Engineer: The target is galactoside O-acetyltransferase from Clostridium: MIGEFISIRDNDHEFRQNDKNYNQQGFKVKEIIIGNNVWIGAKVTILGGITIRSNSIIGANTLVDRNIPDNTIAGGVPVKIIKKI

The starting minibinder is: HKKNITAFFLYKDKGRTYRVELDFEYDGKIIRLIDVIFGSDTDEEVSEDEILFIVSLALIAAIKEIRKLQ

Modelled complex:
């Protein structure tokens, strides 16, 4: 089962109190940047510190271990540039 | 005008429940993931590979929802 929800307001402090029921693990993430008009397929993995530039398409099941240029179709494990748009 | 967006994601697998909080900065075009808080309902340490997998699922789902805000 996979659930999700999005809030565009400040963090819900009540939710943070409920996190005491979970053991938090340290996970330091380098910023990930997603440009405008980027489509990302299902089951894509994106490493920390990656930028996917605008108007690009990432195929399903891709491991994105490097930055993706703009106007690019990419896919694979690890990711390869397939073609320019 | 930049917005700060927090997304919450629950993932269940094999009797375990994982919780991901993602903090974004969004300016209407560029989505920046700036922080992640990962938690699980088990005392066992979760491997970095499994965390990466779950966080990536959350990220992809969050990106889709953030784009709907336009």
């Amino acid at each position: 089962m996979i659930g999700e929800f999005i809030s565009i307001r400040d963090n819900d402090h009540e939710f943070r109190q409920n996190d005491k029921n979970y053991n938090q693990q340290g996970f330091k993430v380098k910023e990930i940047i997603i440009g405008n008009n980027v489509w990302i397929g299902a089951k894509v993995t994106i490493l920390g510190g990656i930028t996917i530039r605008s108007n690009s398409i990432i195929g399903a099941n891709t491991l994105v271990d490097r930055n993706i240029p703009d106007n690019t179709i990419a896919g694979g494990v690890p990711v390869k540039i397939i073609k320019k748009i | 005008h930049k917005k700060n967006i927090t997304a919450f994601f629950l993932y269940k697998d094999k009797g375990r429940t994982y919780r991901v909080e993602l903090d974004f900065e969004y300016d209407g075009k560029i989505i920046r993931l700036i922080d992640v808080i990962f938690g699980s309902d088990t005392d066992e340490e979760v491997s970095e590979d499994e965390i990466l997998f779950i966080v990536s699922l959350a990220l992809i789902a969050a990106i889709k929802e953030i784009r709907k805000l336009q």

Analyst: All structures and outcomes here are computed predictions about the binding interface, not measurements.

Engineer: The first step is I5→H with S56→Y. Binder I5 rests against target I8, while S56, in the binder's helix, touches target T45 and hydrogen-bonds to the backbone of I46. For binding, is this an upgrade or a downgrade?

Analyst: A large predicted downgrade, so the start remains the working design. No reliable bound arrangement emerges. Tyrosine may be too bulky for serine's place, though either change could be responsible.

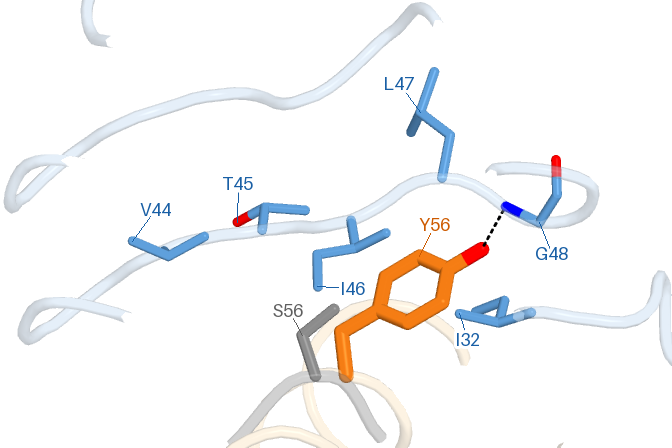
S56→Y near target I32 and V44 to G48, with the old side chain gray, the new one orange and target residues blue. Here and below, any dashes link polar atoms that lie close in one sampled model; the description keeps to bonds found in a majority of the models.

Engineer: Next come Y11→I, I37→P, S40→A and D41→S. The old residues meet target I2, Q24, N23 and Y22 respectively, S40 through a backbone hydrogen bond. Should this bind worse than the working design?

Analyst: Yes, it is predicted to bind far worse. All the changed positions lose most or all of their contact. Proline lacks a backbone NH and may distort the binder's third strand, which runs along the target.

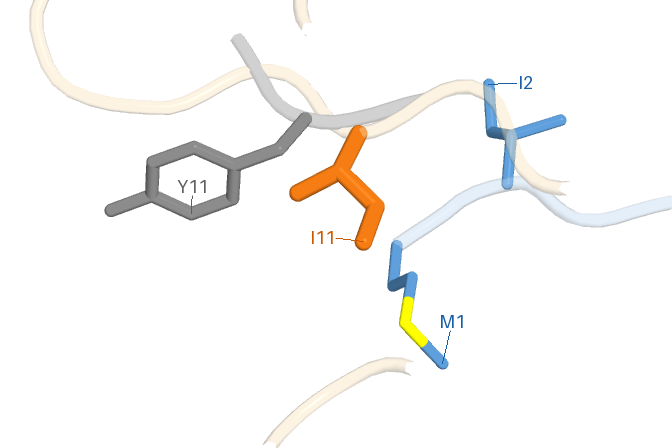
Y11→I beside target M1 and I2.

Engineer: Binder F8 lies against target F15, and binder E65 against target I6. Do F8→Y and E65→R make a weaker binder?

Analyst: Not weaker, just equivalent in the predictions, so neither is kept. Y8 pairs its backbone with target S7, and R65 reaches target I8. The new contacts seem only to replace the old.

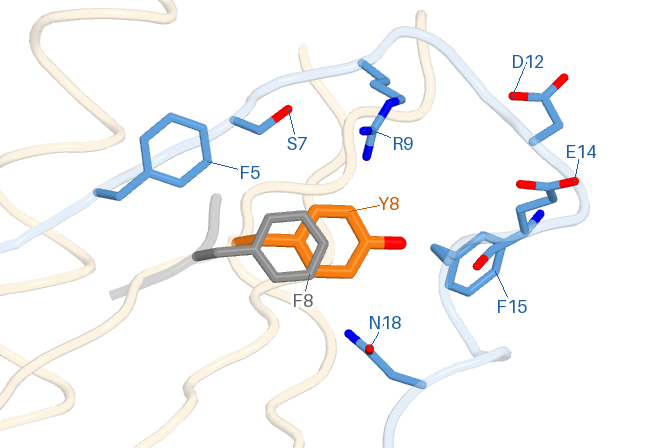
F8→Y among target residues including F5, S7 and F15.

Engineer: Do L22→M and I60→N damage the interface? Binder L22 has no lasting target contact, while I60 sits against target I40 and V44.

Analyst: Yes, predicted binding suffers greatly. M22 still makes no lasting contact, N60 only grazes target I40 through V44, and binder S56 loses its hydrogen bond. A polar amide probably suits this hydrophobic patch poorly.

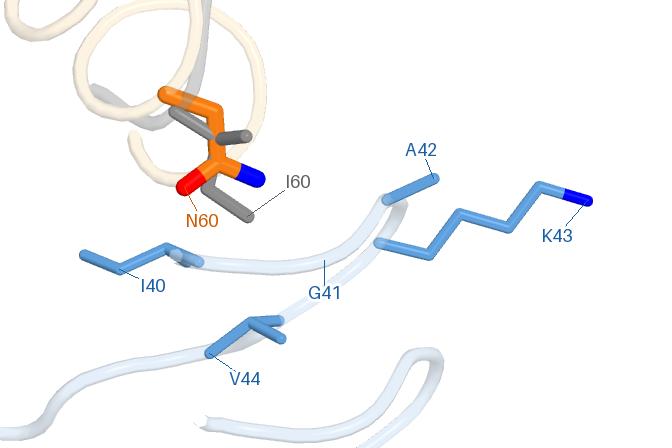
I60→N facing target I40 through V44.

Engineer: Binder L10 skims target I2, G3 and Y22, and binder E45 leans on target Q25. Is complex formation favored or disfavored by L10→N with E45→P?

Analyst: Neither; it is predicted to be about the same, and the working design stays. N10 gains a backbone hydrogen bond with target E4, but P45 hardly reaches target Q25 and binder E65 leaves target I6, perhaps cancelling the gain.

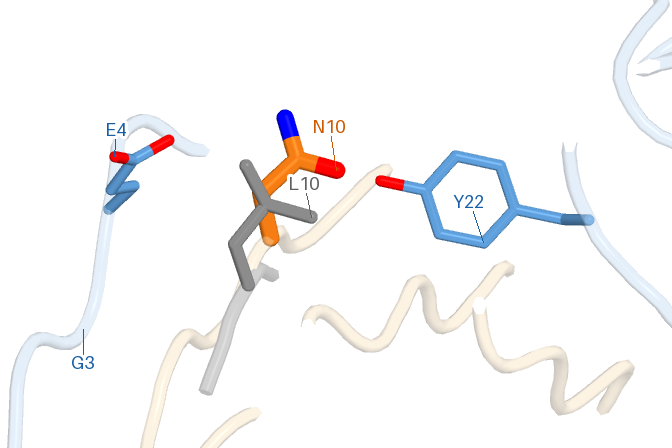
L10→N near target G3, E4 and Y22.

Engineer: The backbone of binder T42 hydrogen-bonds to target N23, and binder R67 bonds to the backbone of target G35. Is T42→Y with R67→L an upgrade or a downgrade?

Analyst: A predicted downgrade. Y42 keeps its bond, while L67 trades arginine's for contact with target I40. Despite gains elsewhere, binder D43 loses its bond to target N23, and binder L52 leaves target T45 and L47. The lost contacts may outweigh the added ones.

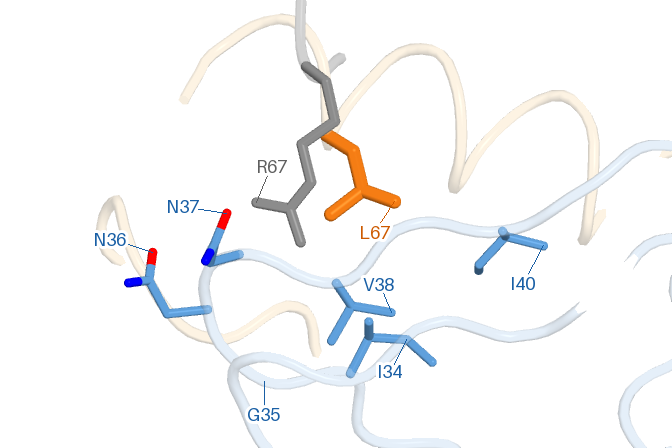
R67→L beside target I34 to V38 and I40.

Engineer: Should S56→Y with A62→L bind worse than the working design? Binder S56 engages target T45 and I46, and binder A62 just brushes target I6.

Analyst: Yes, far worse by prediction, with no convincing complex. Both variants carrying Y56 behave this way, which suggests crowding there, although neither tests it alone.

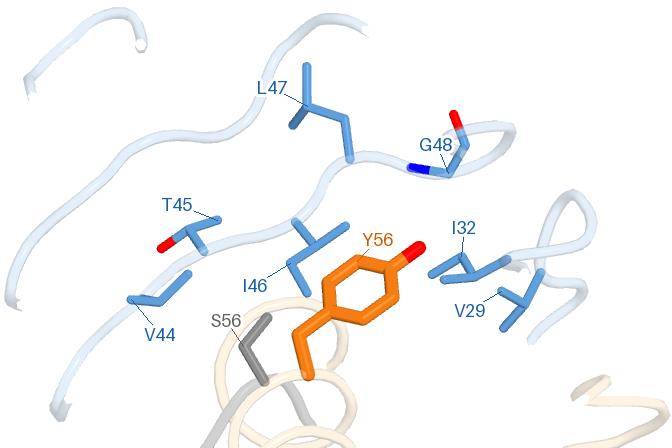
S56→Y with target V29, I32 and V44 to G48.

Engineer: Binder V46 bonds through its backbone to target Q25, and binder I51 touches target Q25 and F27. Do V46→Q and I51→T weaken binding?

Analyst: Yes, the modelled binder is weaker. Q46 keeps the bond, but T51 retains only target F27. Smaller, more polar threonine may cover this surface less well, and new contacts along the binder's first strand apparently fail to compensate.

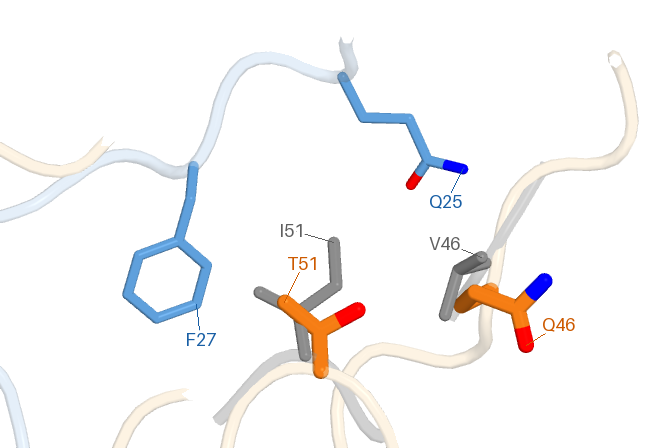
I51→T and V46→Q beside target Q25 and F27.

Engineer: Does I60→N with A61→S harm the interface? Binder I60 covers target I40 and V44, while binder A61 scarcely meets target E4.

Analyst: Yes, binding is expected to suffer badly. N60 hydrogen-bonds to the backbone of target V44, but binder S56 loses its bond and binder L59 leaves target I32. With both N60 variants faring poorly, a polar bond seems a poor substitute for hydrophobic packing here.

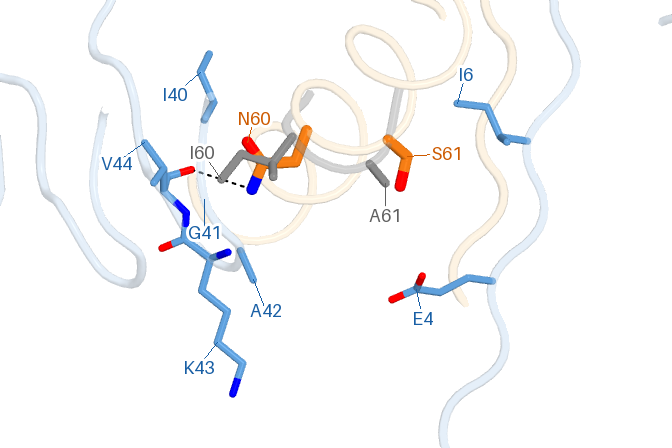
I60→N and A61→S near target E4, I6 and I40 to V44.

Engineer: Binder L33 packs and pairs backbones with target I32, and binder L69 grazes target I8. Do L33→M and L69→I favor or disfavor the complex?

Analyst: Neither, in the predictions, so they are left behind. Both new residues keep the old contacts, plausibly because they remain hydrophobic and backbone pairing needs no particular side chain.

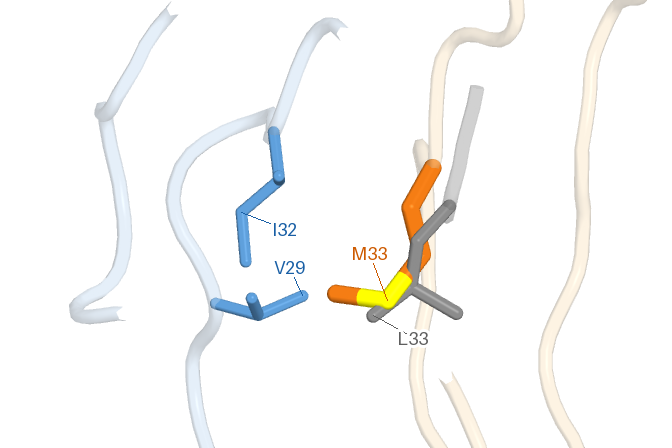
L33→M next to target V29 and I32.

Engineer: Now take A7→N, F8→I, T17→V and E45→K. Binder A7 brushes target I6, and the others rest on target F15, Y22 and Q25 respectively. Upgrade or downgrade?

Analyst: Neither; a predicted sideways move, which is not kept. V17 holds target Y22, while N7, I8 and K45 of the binder make only glancing contacts. The original packing at binder positions 8 and 45 appears dispensable.

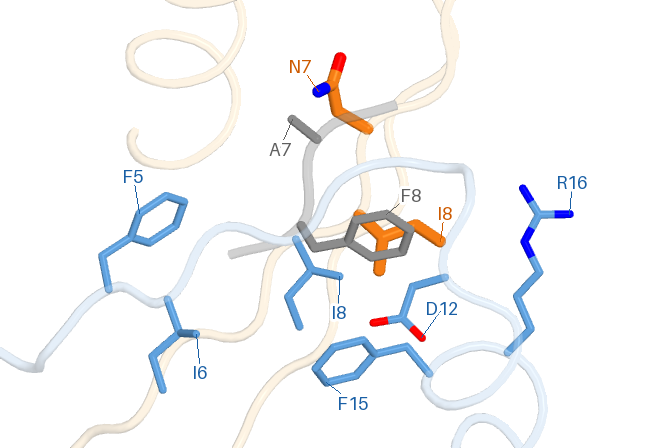
F8→I and A7→N among target residues including I6, I8 and F15.

Engineer: Should I5→N, F9→N, I30→M and S56→Q bind worse? Binder I5 meets target I8, F9 meets target G3 and E4, I30 skims target I33 and I34, and S56 engages target T45 and I46.

Analyst: Yes, predicted binding is far worse, and the binder has no dependable placement. Enlarging position 56 is again a suspect, but so is stripping hydrophobic side chains from the first strand.

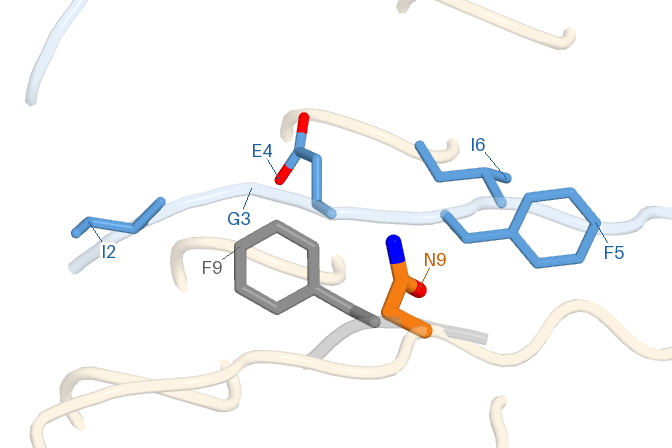
F9→N alongside target I2 through I6.

Engineer: Do F8→L, S40→L, D41→L and L59→I make a weaker binder? Binder F8 touches target F15, S40 pairs with target N23, D41 touches target Y22, and L59 lies against target I32 and I46.

Analyst: Yes, much weaker by prediction. No trustworthy complex emerges, so there are no contacts to show which change is responsible.

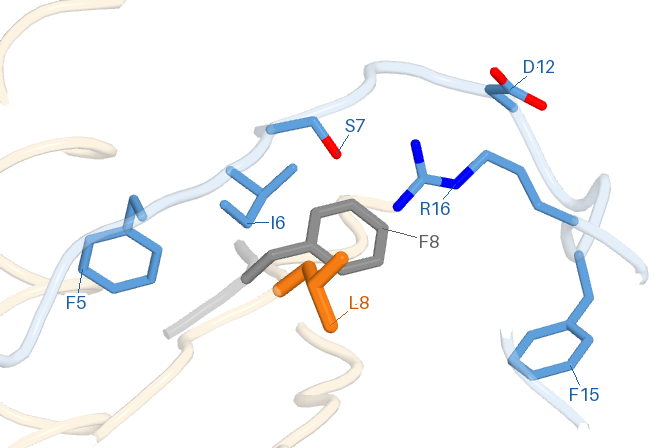
F8→L near target residues including F5, S7 and F15.

Engineer: Do L10→H, K29→Y, I31→V and E45→Y damage the interface? Binder L10 grazes target I2, G3 and Y22, K29 touches target N36, I31 pairs with target I34, and E45 touches target Q25.

Analyst: Yes, modelled binding suffers. Yet H10 and Y29 add backbone bonds with target E4 and N36, and V31 and Y45 preserve the old contacts. Binder E65 leaves target I6, but that also happens in neutral steps, so the contacts don't explain the decline.

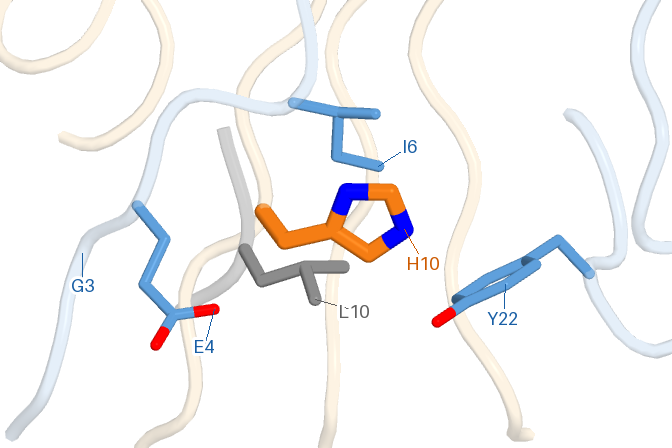
L10→H with target G3, E4, I6 and Y22.

Engineer: Binder T17 rests on target Y22, and binder I34, in the third strand, on target E31. Is complex formation favored or disfavored by T17→N with I34→K?

Analyst: Favored in the predictions, and this becomes the working design. N17 stays on target Y22. K34 still lies against target E31 and adds a salt bridge, while binder N4 and K12 gain backbone bonds. Lysine probably suits this site because its long chain packs while its charged tip meets the glutamate, though the two changes aren't separated.

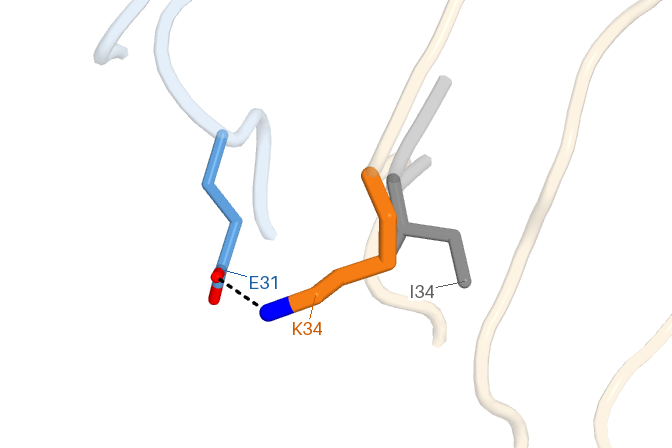
I34→K beside target E31.

Engineer: In that design, binder Y11 touches target M1 and I2, and binder G39 hardly reaches target Y22, N23 and Q24. Is Y11→I with G39→W an upgrade or a downgrade?

Analyst: A predicted upgrade, and both carry forward. W39 lies against target Y22, N23 and Q24, whereas I11 only skims the target. Binder R19 gains a salt bridge with target D19, and binder L52 shifts from target T45 and L47 to F27. Tryptophan's broad ring plausibly covers surface that glycine leaves bare, although I11 may contribute.

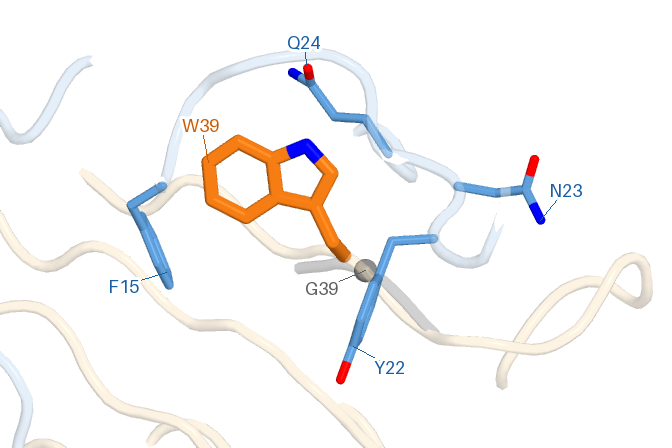
G39→W near target F15, Y22, N23 and Q24.

Engineer: Should adding K3→R, A7→M, S40→A and L57→Q make binding worse? Binder K3 has no stable contact, A7 brushes target S7 and I8, S40 pairs with target N23, and L57 touches target M1.

Analyst: No, it is expected to bind better, so all four join the working design. A40 keeps the backbone pairing, Q57 hydrogen-bonds to the backbone of target V44, and R3 and M7 make little or no contact. Binder F38, E44 and V46 gain contacts with target Q25, though binder I60 slips off target V44. The new bond and closer fit around Q25 may together explain the gain.

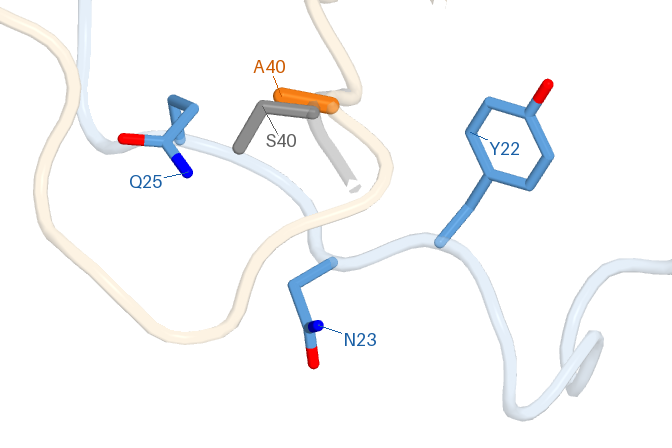
S40→A beside target Y22, N23 and Q25.

Engineer: Do R19→F, R32→H, L52→K and F53→Q weaken this binder? Binder R19 and R32 form salt bridges with target D19 and E31, besides packing nearby. Binder L52 touches target F27, and binder F53 touches target K43.

Analyst: Yes, it is predicted to be far weaker, and the changes are dropped. F19 meets target I6, F15 and Y22, and H32 hydrogen-bonds to target E31, but both salt bridges vanish. K52 moves to target L47, and Q53 makes only faint contact. Lost charge pairing and a more polar helix may both matter.

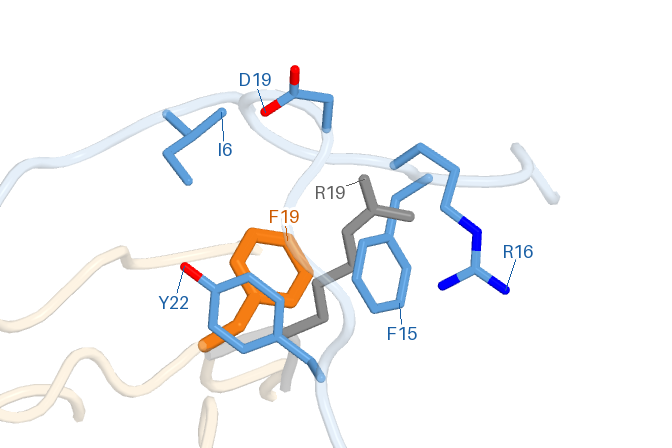
R19→F among target I6, F15, R16, D19 and Y22.

Engineer: Which design is best overall?

Analyst: The one carrying K3→R, A7→M, Y11→I, T17→N, I34→K, G39→W, S40→A and L57→Q. It has a confidently modelled interface and is predicted to bind far better than the start: HKRNITMFFLIKDKGRNYRVELDFEYDGKIIRLKDVIFWADTDEEVSEDEILFIVSQALIAAIKEIRKLQ

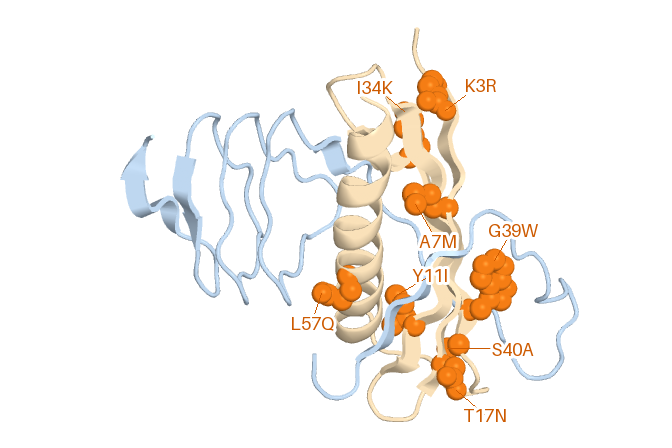
The final complex, with the target pale blue, the binder pale orange and side chains that differ from the start as orange spheres.

Engineer: What does this target want from a binder?

Analyst: The predictions favor a strand whose backbone pairs with the target, joining binder positions 31, 33, 38 and 40 to target I34, I32, Q25 and N23. Side chains there have some freedom: leucine or methionine serves at 33, serine or alanine at 40. They also favor a large aromatic at binder 39 against target Y22 to Q24, and positive charges at binder 19, facing target D19, and at 32 and 34, facing target E31.

On the binder's helix, the favored pattern is a small serine at 56 and glutamine at 57, both bonding to target backbone. Around them, hydrophobic residues at 51 and 52 cover target F27, and those at 59, 60 and 63 cover target I32, I40 and I34.

Because changes come in groups, the warnings are inferences: avoid bulk at binder 56, asparagine at 60, proline in the pairing strand and removal of the salt bridges. Extra backbone bonds along the first strand are no guarantee, since they appear in designs predicted to be better, equal and worse.